Student: The target is large ribosomal subunit protein uL23 from Endomicrobium trichonymphae: MDIRNIIKRPIVTEKAVLMKEKSNKYTFVVDKSANKFQIKYAVETLFNVKVKSVHTSNCVGKSLKVGRYAAGYRSDWKKAIVKLGKGQEIQLADKV

The starting antibody Fv, numbered sequentially along each of its heavy (HC) and light (LC) chains, is: VH: QVQLQESGPGLVKPSETLSLTCAVSGHTDYSYVLFGWIRQPPGRGLEWIGSITGDGIIATNPSLKSRATISVDTSKNQFSLKLNSVTAADTAVYYCARGDAYNLYFDYWGQGTLVTVSS VL: DIQLTQSPSFLSASVGDRVTIICRASQGIYNYLAWYQQKPGKAPKLLIYAASKLQSGVPSRFSGSGSGTEFTLTISSLQPEDFATYYCQQGLTYQLTFGQGTKVEIK

The predicted pose of the binder on its target:
Amino acid sequence: MDIRNIIKRPIVTEKAVLMKEKSNKYTFVVDKSANKFQIKYAVETLFNVKVKSVHTSNCVGKSLKVGRYAAGYRSDWKKAIVKLGKGQEIQLADKV
Amino acid sequence: QVQLQESGPGLVKPSETLSLTCAVSGHTDYSYVLFGWIRQPPGRGLEWIGSITGDGIIATNPSLKSRATISVDTSKNQFSLKLNSVTAADTAVYYCARGDAYNLYFDYWGQGTLVTVSS
Amino acid sequence: DIQLTQSPSFLSASVGDRVTIICRASQGIYNYLAWYQQKPGKAPKLLIYAASKLQSGVPSRFSGSGSGTEFTLTISSLQPEDFATYYCQQGLTYQLTFGQGTKVEIK
């Protein structure tokens, strides 16, 4: 799996922004099959940074409902919280 | 059809800020899109300045040492470059470009605008 | 960062010649390479993306190949309108880089 397919997009929720500011931790949606080692390598290479640690979480998808019937289902997904080394930064836009 | 047009002052004094705007027409979806600024000093090659993706990832050329700031105003369909503390070495044709954020290439380019840094 | 080195930096060729330009990357970039053509006084024009995919409207005499660290742009039969400078560009990482360019002159 090439590294462009491992890191899908940044997560910029209020909690994620606080972790970035407080602890230099960045949150990404990642490929479900990626392990911590692959995620570390992908982030380091894609953003030219040093990664200190990676934590992953498997997140359950949610069903969508219309009245009493389910109208669809959002698939399960994986997130990674990546702590960068001292002096390392990834630039993210506040609003796009 | 997507069209890009650079605008801004053609002459900037040393130590001042170079400020350029790219107007984007025919574009309404910012998903999976890459916007970039590229410059070319007279008689020289292309130099990437910086880019922003629709997902909000910003990158800038390390050689510009954080002098460059790139921003997007989606309400005006514009994206901008500010380059602080300019010198004669910043004289170049400046291009804005749009492309694909999945493969990170540029398929639409503005015509370019010459910016001269001179007293 | 990922450096791209083009060879040759300059070439002179006759109409009808097969021309090959090489781009070498300082590390593996899979197929995340684009080729651009730039004529004097004009903006660059995309020719090839994803190492080998021809952009719409580009003549079929242009082709790209390669993966990893070595890539080629080939013009199968050089035409007078192909006088231009050619650039490769990597898109693996968000810190984009261009090659130094290859100037092609018609002899």
């Amino acid at each position: 799996m090439d590294i462009r397919n491992i890191i899908k997009r940044p997560i910029v929720t209020e909690k994620a922004v606080l972790m970035k500011e407080k602890s230099n931790k960045y949150t990404f949606v990642v490929d479900k099959s990626a392990n911590k080692f692959q995620i570390k390598y992908a982030v380091e290479t894609l953003f030219n940074v040093k990664v200190k640690s990676v934590h992953t979480s498997n997140c359950v998808g949610k069903s969508l409902k219309v009245g009493r019937y389910a109208a669809g289902y959002r698939s399960d997904w994986k997130k990674a919280i990546v702590k960068l080394g001292k002096g390392q930064e990834i630039q993210l836009a506040d609003k796009v | 059809q997507v069209q890009l047009q650079e605008s801004g002052p053609g002459l900037v004094k040393p130590s001042e800020t170079l400020s350029l705007t790219c107007a984007v027409s025919g574009h309404t979806d910012y998903s999976y899109v890459l916007f970039g600024w590229i410059r070319q000093p007279p008689g020289r090659g292309l130099e990437w300045i910086g880019s922003i993706t629709g997902d909000g990832i910003i990158a800038t050329n390390p050689s510009l040492k954080s002098r460059a700031t790139i921003s997007v105003d989606t309400s005006k369909n514009q994206f901008s470059l500010k380059l602080n503390s300019v010198t004669a070495a910043d004289t170049a044709v400046y291009y804005c470009a749009r492309g694909d954020a999945y493969n990170l290439y540029f398929d639409y380019w503005g015509q370019g605008t010459l910016v001269t840094v001179s007293s | 960062d990922i450096q791209l080195t083009q060879s040759p930096s300059f070439l002179s060729a006759s109409v009808g010649d097969r021309v090959t330009i090489i781009c070498r990357a300082s590390q593996g970039i899979y197929n995340y390479l684009a080729w651009y053509q730039q004529k004097p006084g004009k903006a660059p024009k995309l020719l090839i993306y994803a190492a080998s995919k021809l952009q719409s409207g580009v003549p079929s005499r242009f082709s790209g190949s390669g993966s990893g660290t070595e890539f080629t742009l080939t013009i199968s039969s050089l035409q007078p309108e192909d006088f231009a400078t050619y650039y490769c560009q990597q898109g693996l990482t968000y810190q984009l880089t261009f090659g130094q360019g290859t100037k092609v002159e018609i002899k």

Tutor: All structures and binding changes here are computational predictions, not measurements.

Student: Does HC G54H, in CDR-H2, make this a better or a worse binder?

Tutor: A better one, as predicted, so it becomes the best design so far. The contacts don't explain why: histidine, like glycine, only grazes target V96, and HC Y102 loses its hydrogen bond to target N5.

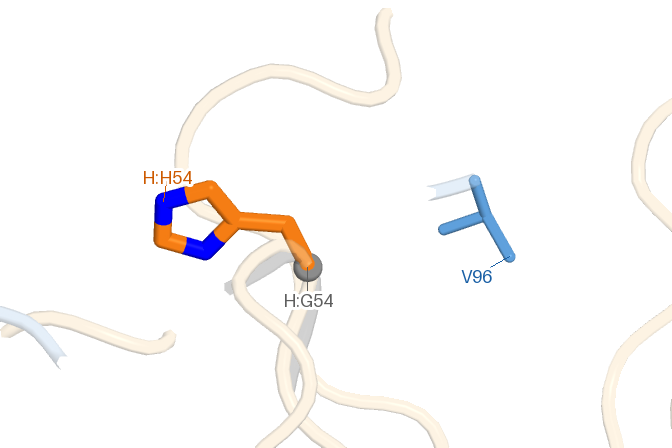
HC G54H near target V96, with the old side chain gray, the new one orange and the target blue. These views use one predicted model apiece and draw its polar contacts as dashes; only those that persist from model to model count as bonds in the text.

Student: Does binding survive LC Y32T, in CDR-L1, intact?

Tutor: No, predicted binding weakens sharply, so the tyrosine stays. It hydrogen-bonds to target D2 and lies against D2 and R4. With threonine, the complex cannot be modelled reliably. Threonine keeps a hydroxyl, but probably lacks the reach and broad ring this site needs.

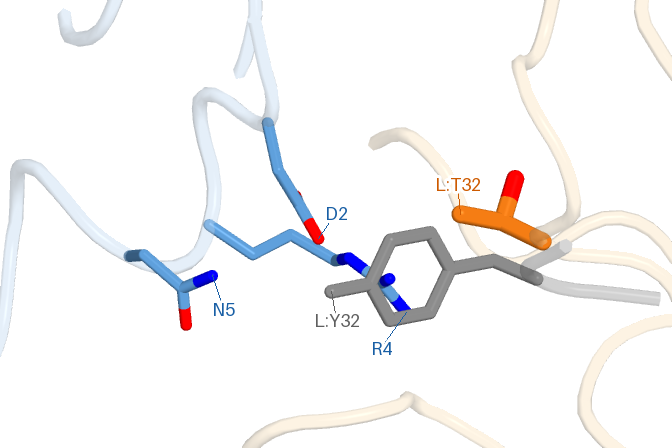
LC Y32T with target D2, R4 and N5.

Student: Does HC Y102K/LC Q95P weaken or strengthen the grip?

Tutor: It weakens the predicted grip, and neither substitution is kept. In CDR-H3, lysine retains the backbone hydrogen bond to target R4 and adds a bond to N5. In CDR-L3, proline skims target N48 as glutamine did. The light chain gains contacts with target Y41 and T45, but HC A101 and HC L104 let go of R4, and LC Y30 leaves target D2. Those losses may outweigh the gains.

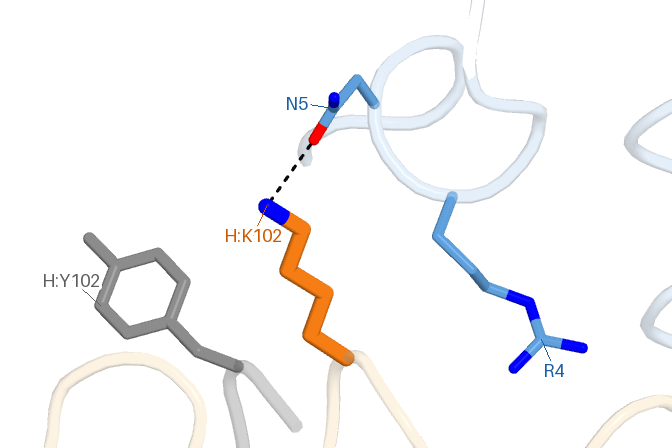
HC Y102K with target R4 and N5.

Student: Is the binder better or worse with HC D55Y/LC L92I?

Tutor: Worse, by prediction, so both are dropped. In CDR-H2, tyrosine covers target R9 as well as the P10 that aspartate touched. In CDR-L3, isoleucine trades leucine's packing on target I3 and R4 for packing on T45 and a backbone hydrogen bond to R4. HC Y102 now rests on R4, but the HC A101, HC L104 and LC Y30 contacts disappear again. Disturbance around R4 is a plausible cause.

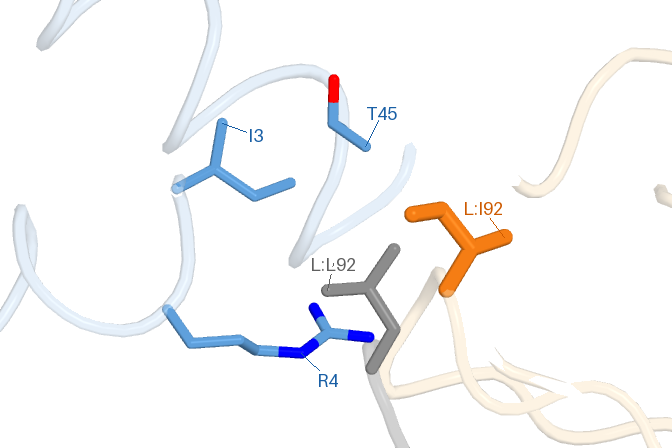
LC L92I with target I3, R4 and T45.

Student: Does binding hold up under HC D55F/HC Y102K?

Tutor: Yes, and it is predicted to improve, making this the best design so far. Phenylalanine extends the contact from target P10 to R9, while lysine keeps the backbone bond to target R4. A nonpolar ring may suit proline and arginine's hydrocarbon stem, though the pair shares the credit.

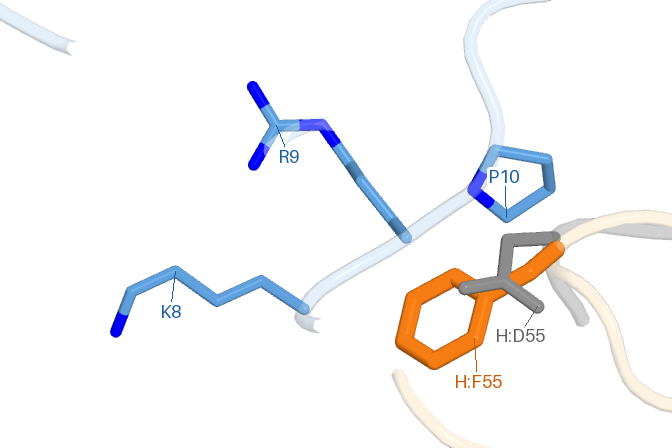
HC D55F with target K8, R9 and P10.

Student: What does HC I52R/LC L92I do to the grip?

Tutor: It loosens it in the model, so neither carries forward. In CDR-H2, isoleucine hardly meets target A93, whereas arginine hydrogen-bonds to the backbone of target K95 and V96. LC I92 keeps target I3 but shifts from R4 to T45. LC T93 swaps packing on target L46 for a hydrogen bond, while HC A101 loses R4 and LC Y30 loses D2. Both variants containing LC L92I fall behind, which casts suspicion on it without isolating it.

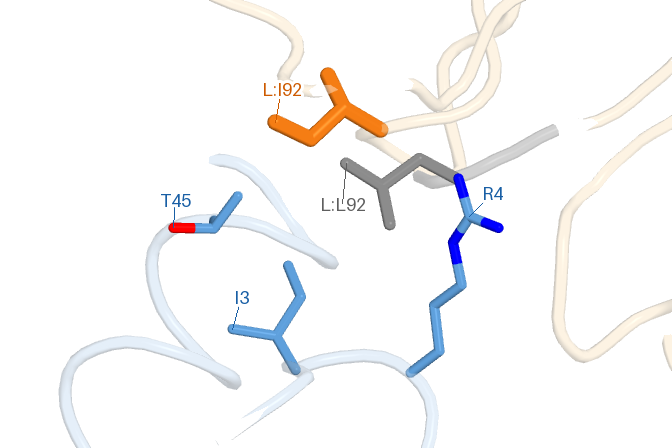
LC L92I alongside target I3, R4 and T45.

Student: Does HC N103L, in CDR-H3, give a better or a worse binder?

Tutor: Neither; predicted binding stays comparable, and asparagine remains. Both side chains only brush target R4, so exchanging a polar group for a greasy one probably has little to act on.

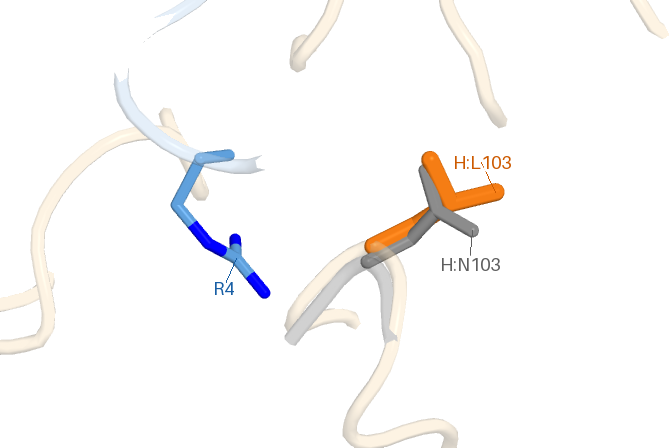
HC N103L near target R4.

Student: Does binding come through HC I57G/LC L92K intact?

Tutor: No, it is predicted to be far weaker, and both are discarded. HC I57, in CDR-H2, sits against target P10 and F47, and LC L92 against target I3 and R4. The variant yields no trustworthy bound structure. Glycine removes a hydrophobic side chain and lysine puts positive charge near an arginine, so either could be responsible.

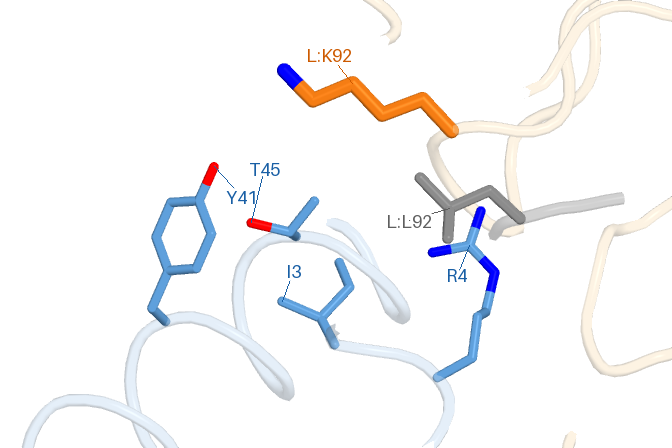
LC L92K with target I3, R4, Y41 and T45.

Student: Does HC T53A/HC I57V, both in CDR-H2, tighten or loosen the grip?

Tutor: It loosens the computed grip, so the pair is set aside. Threonine's faint touch on target V96 gives way to no consistent contact. Valine keeps target F47 but loses P10. Being a carbon shorter than isoleucine, it may be unable to span both, although the alanine could contribute too.

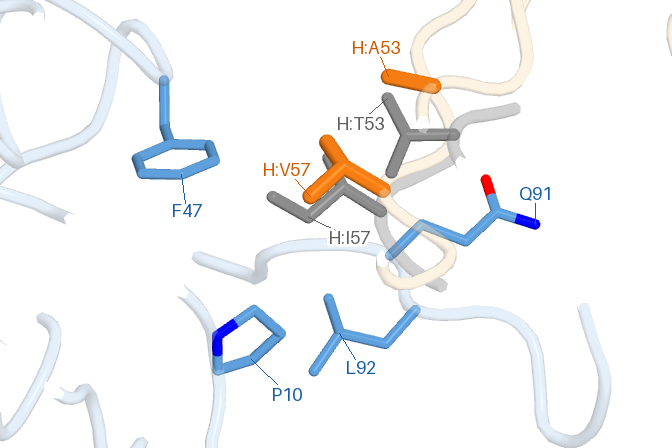
HC T53A/HC I57V with target P10, F47, Q91 and L92.

Student: Is HC L104H/LC L92V a better or a worse binder?

Tutor: A much worse one, the prediction says, and both leucines stay. In CDR-H3, histidine still lies against target R4 and adds a hydrogen bond to it. Valine, however, only skims target I3, R4 and L46, where leucine fitted closely against I3 and R4. The new bond may not repay that lost packing, or histidine may itself be unwelcome.

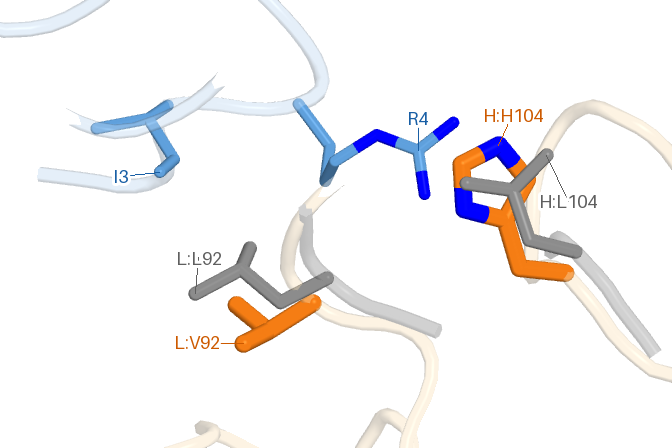
HC L104H/LC L92V with target I3 and R4.

Student: Does binding survive HC G56D/HC A101Y?

Tutor: It weakens in the prediction, so neither is retained. In CDR-H2, aspartate preserves glycine's backbone pairing with target A93 and adds packing there. In CDR-H3, tyrosine preserves alanine's backbone bond to target R4. HC I58 even gains contact with target L92, so the contacts don't account for the decline.

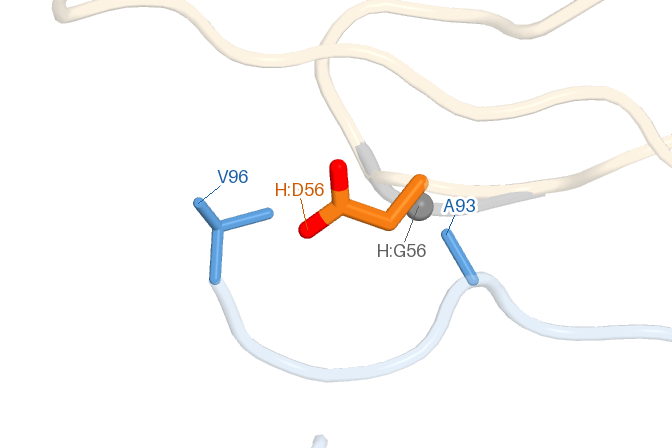
HC G56D with target A93 and V96.

Student: Does HC K102D weaken or strengthen the grip?

Tutor: Neither; the predicted grip is essentially unchanged, and lysine stays. Aspartate might seem a natural partner for target R4, but both residues bond to it through their backbone, which may explain why reversing the charge matters so little.

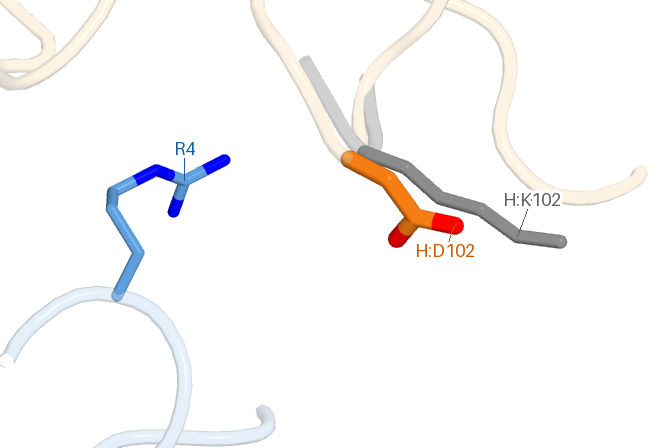
HC K102D with target R4.

Student: Does HC G56A/LC Y94P make the binder better or worse?

Tutor: Far worse in the model, and both are dropped. Alanine keeps the backbone bond with target A93 and adds packing. In CDR-L3, proline touches target L46 and F47 as tyrosine did, but loses the backbone pairing with L46. Proline has no amide hydrogen to donate, a likely cause. Still, both variants replacing HC G56 fare poorly, so glycine's flexibility may also count.

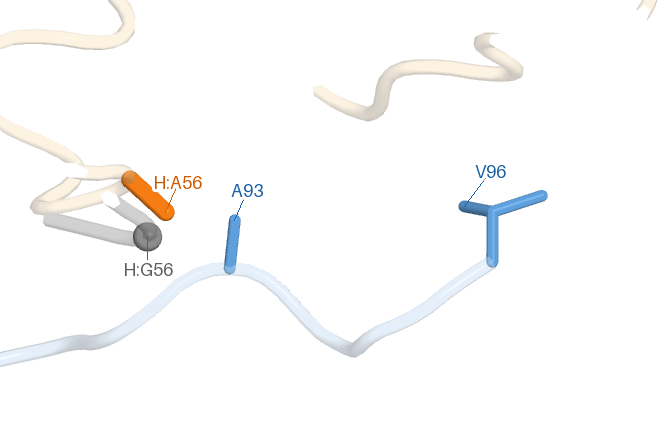
HC G56A with target A93 and V96.

Student: Is binding preserved with HC F55L/LC T93S?

Tutor: Yes, and the prediction improves, so this is now the best design so far. Leucine covers target R9 and P10 as phenylalanine did. In CDR-L3, serine replaces threonine's packing on target T45 and L46 with a hydrogen bond to the L46 backbone. Target V96 gains a backbone bond with HC H54, plus packing from HC Y30 in CDR-H1 and framework HC V72. The smaller side chains may let the target's tail settle in, though their separate effects are unknown.

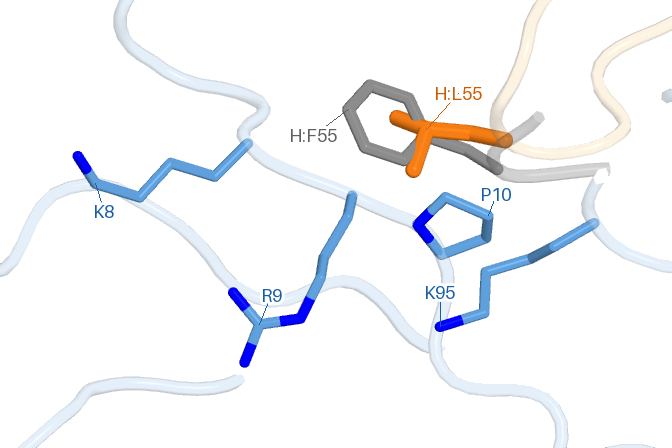
HC F55L with target K8, R9, P10 and K95.

Student: Is the grip stronger or weaker with HC K102E?

Tutor: Neither; it is computed to be about the same, so lysine remains. The backbone bond to target R4 persists, and LC Y30 gains a hydrogen bond to the target M1 backbone without evident benefit. Once more, charge here seems unimportant.

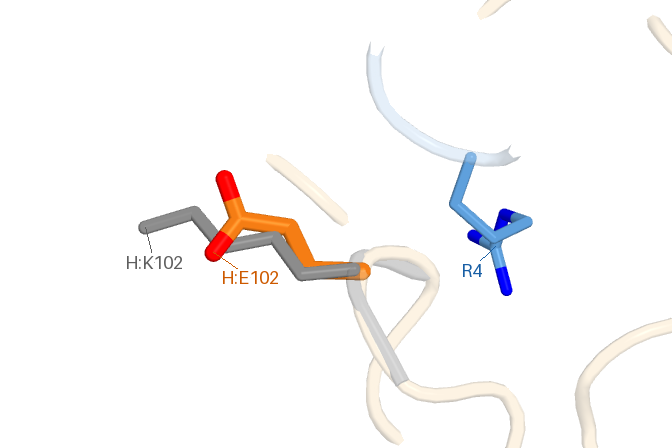
HC K102E with target R4.

Student: Do we get a better or a worse binder from LC S93Q/LC Y94M?

Tutor: A far worse one, as modelled, and neither is kept. Glutamine gives up serine's bond to target L46 and rests against N48. Methionine retains tyrosine's backbone pairing with L46 and its packing on L46 and F47. LC Y30 gains a bond to target Y41, but HC Y30, HC I52 and HC H54 all lose their hold on target V96. This suggests that changes in CDR-L3 can unseat the heavy chain's contacts.

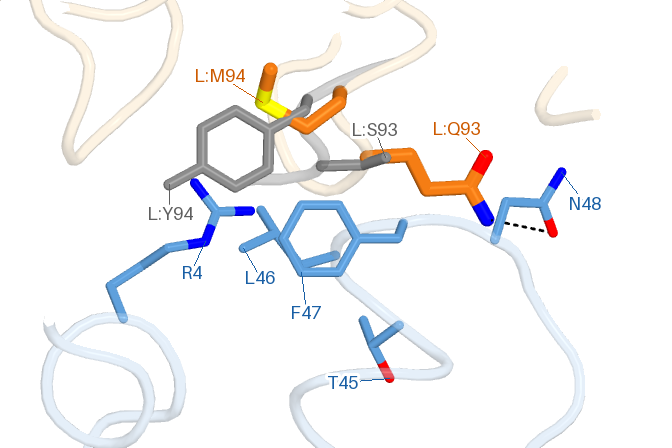
LC S93Q/LC Y94M with target R4, T45, L46, F47 and N48.

Student: Does binding stay intact with HC V33I/LC L92E?

Tutor: No, predicted binding weakens, so both are left out. In CDR-H1, isoleucine is as marginal to target V96 as valine was. Glutamate keeps leucine's contact with target I3 and backbone bond to R4, but loses L46. A charged group probably suits these hydrophobic neighbours poorly, though the substitution is not isolated.

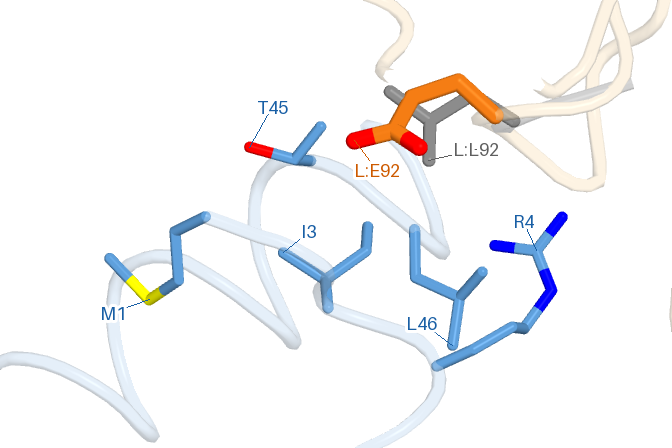
LC L92E with target M1, I3, R4, T45 and L46.

Student: Which design is best overall?

Tutor: The one carrying HC G54H/HC D55L/HC Y102K/LC T93S. It is predicted to bind far better than the start, with a confidently modelled interface. Its sequence is: VH: QVQLQESGPGLVKPSETLSLTCAVSGHTDYSYVLFGWIRQPPGRGLEWIGSITHLGIIATNPSLKSRATISVDTSKNQFSLKLNSVTAADTAVYYCARGDAKNLYFDYWGQGTLVTVSS VL: DIQLTQSPSFLSASVGDRVTIICRASQGIYNYLAWYQQKPGKAPKLLIYAASKLQSGVPSRFSGSGSGTEFTLTISSLQPEDFATYYCQQGLSYQLTFGQGTKVEIK

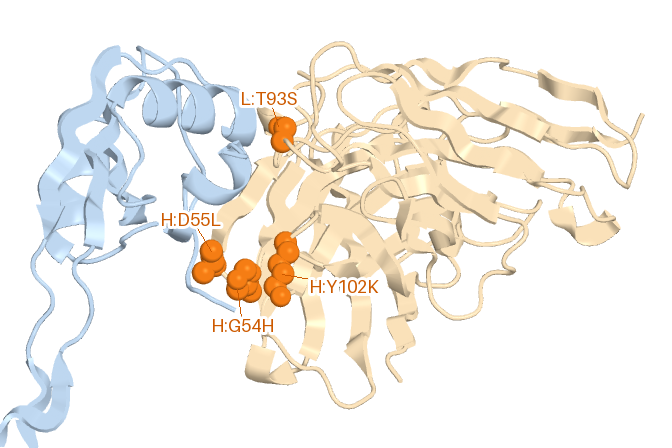
The whole final complex, with the target pale blue, the binder pale orange and side chains that differ from the start as orange spheres.

Student: What does this target want from a binder?

Tutor: Around target D2, I3 and R4, the predictions favor LC Y32 for its ring and hydroxyl, with leucines at LC 92 and HC 104. Along target L46 and F47, they favor a small serine at LC 93 and tyrosine at LC 94, with its backbone free to pair.

On the heavy chain, they favor a nonpolar residue at 55, such as leucine, over target R9 and P10, and isoleucine at 57 spanning P10 and F47. HC G56, I58 and H54 pair with the backbone of target A93, Q91 and V96 respectively. HC 102 accepts either charge, and HC 103 tolerates leucine.

The clearest thing to avoid is trading LC Y32 for a short residue like threonine. Paired substitutions also argue against replacing LC L92, LC Y94 or HC G56, or shortening HC I57. Throughout, the predictions favor preserving close packing and backbone pairing over adding a hydrogen bond at their expense.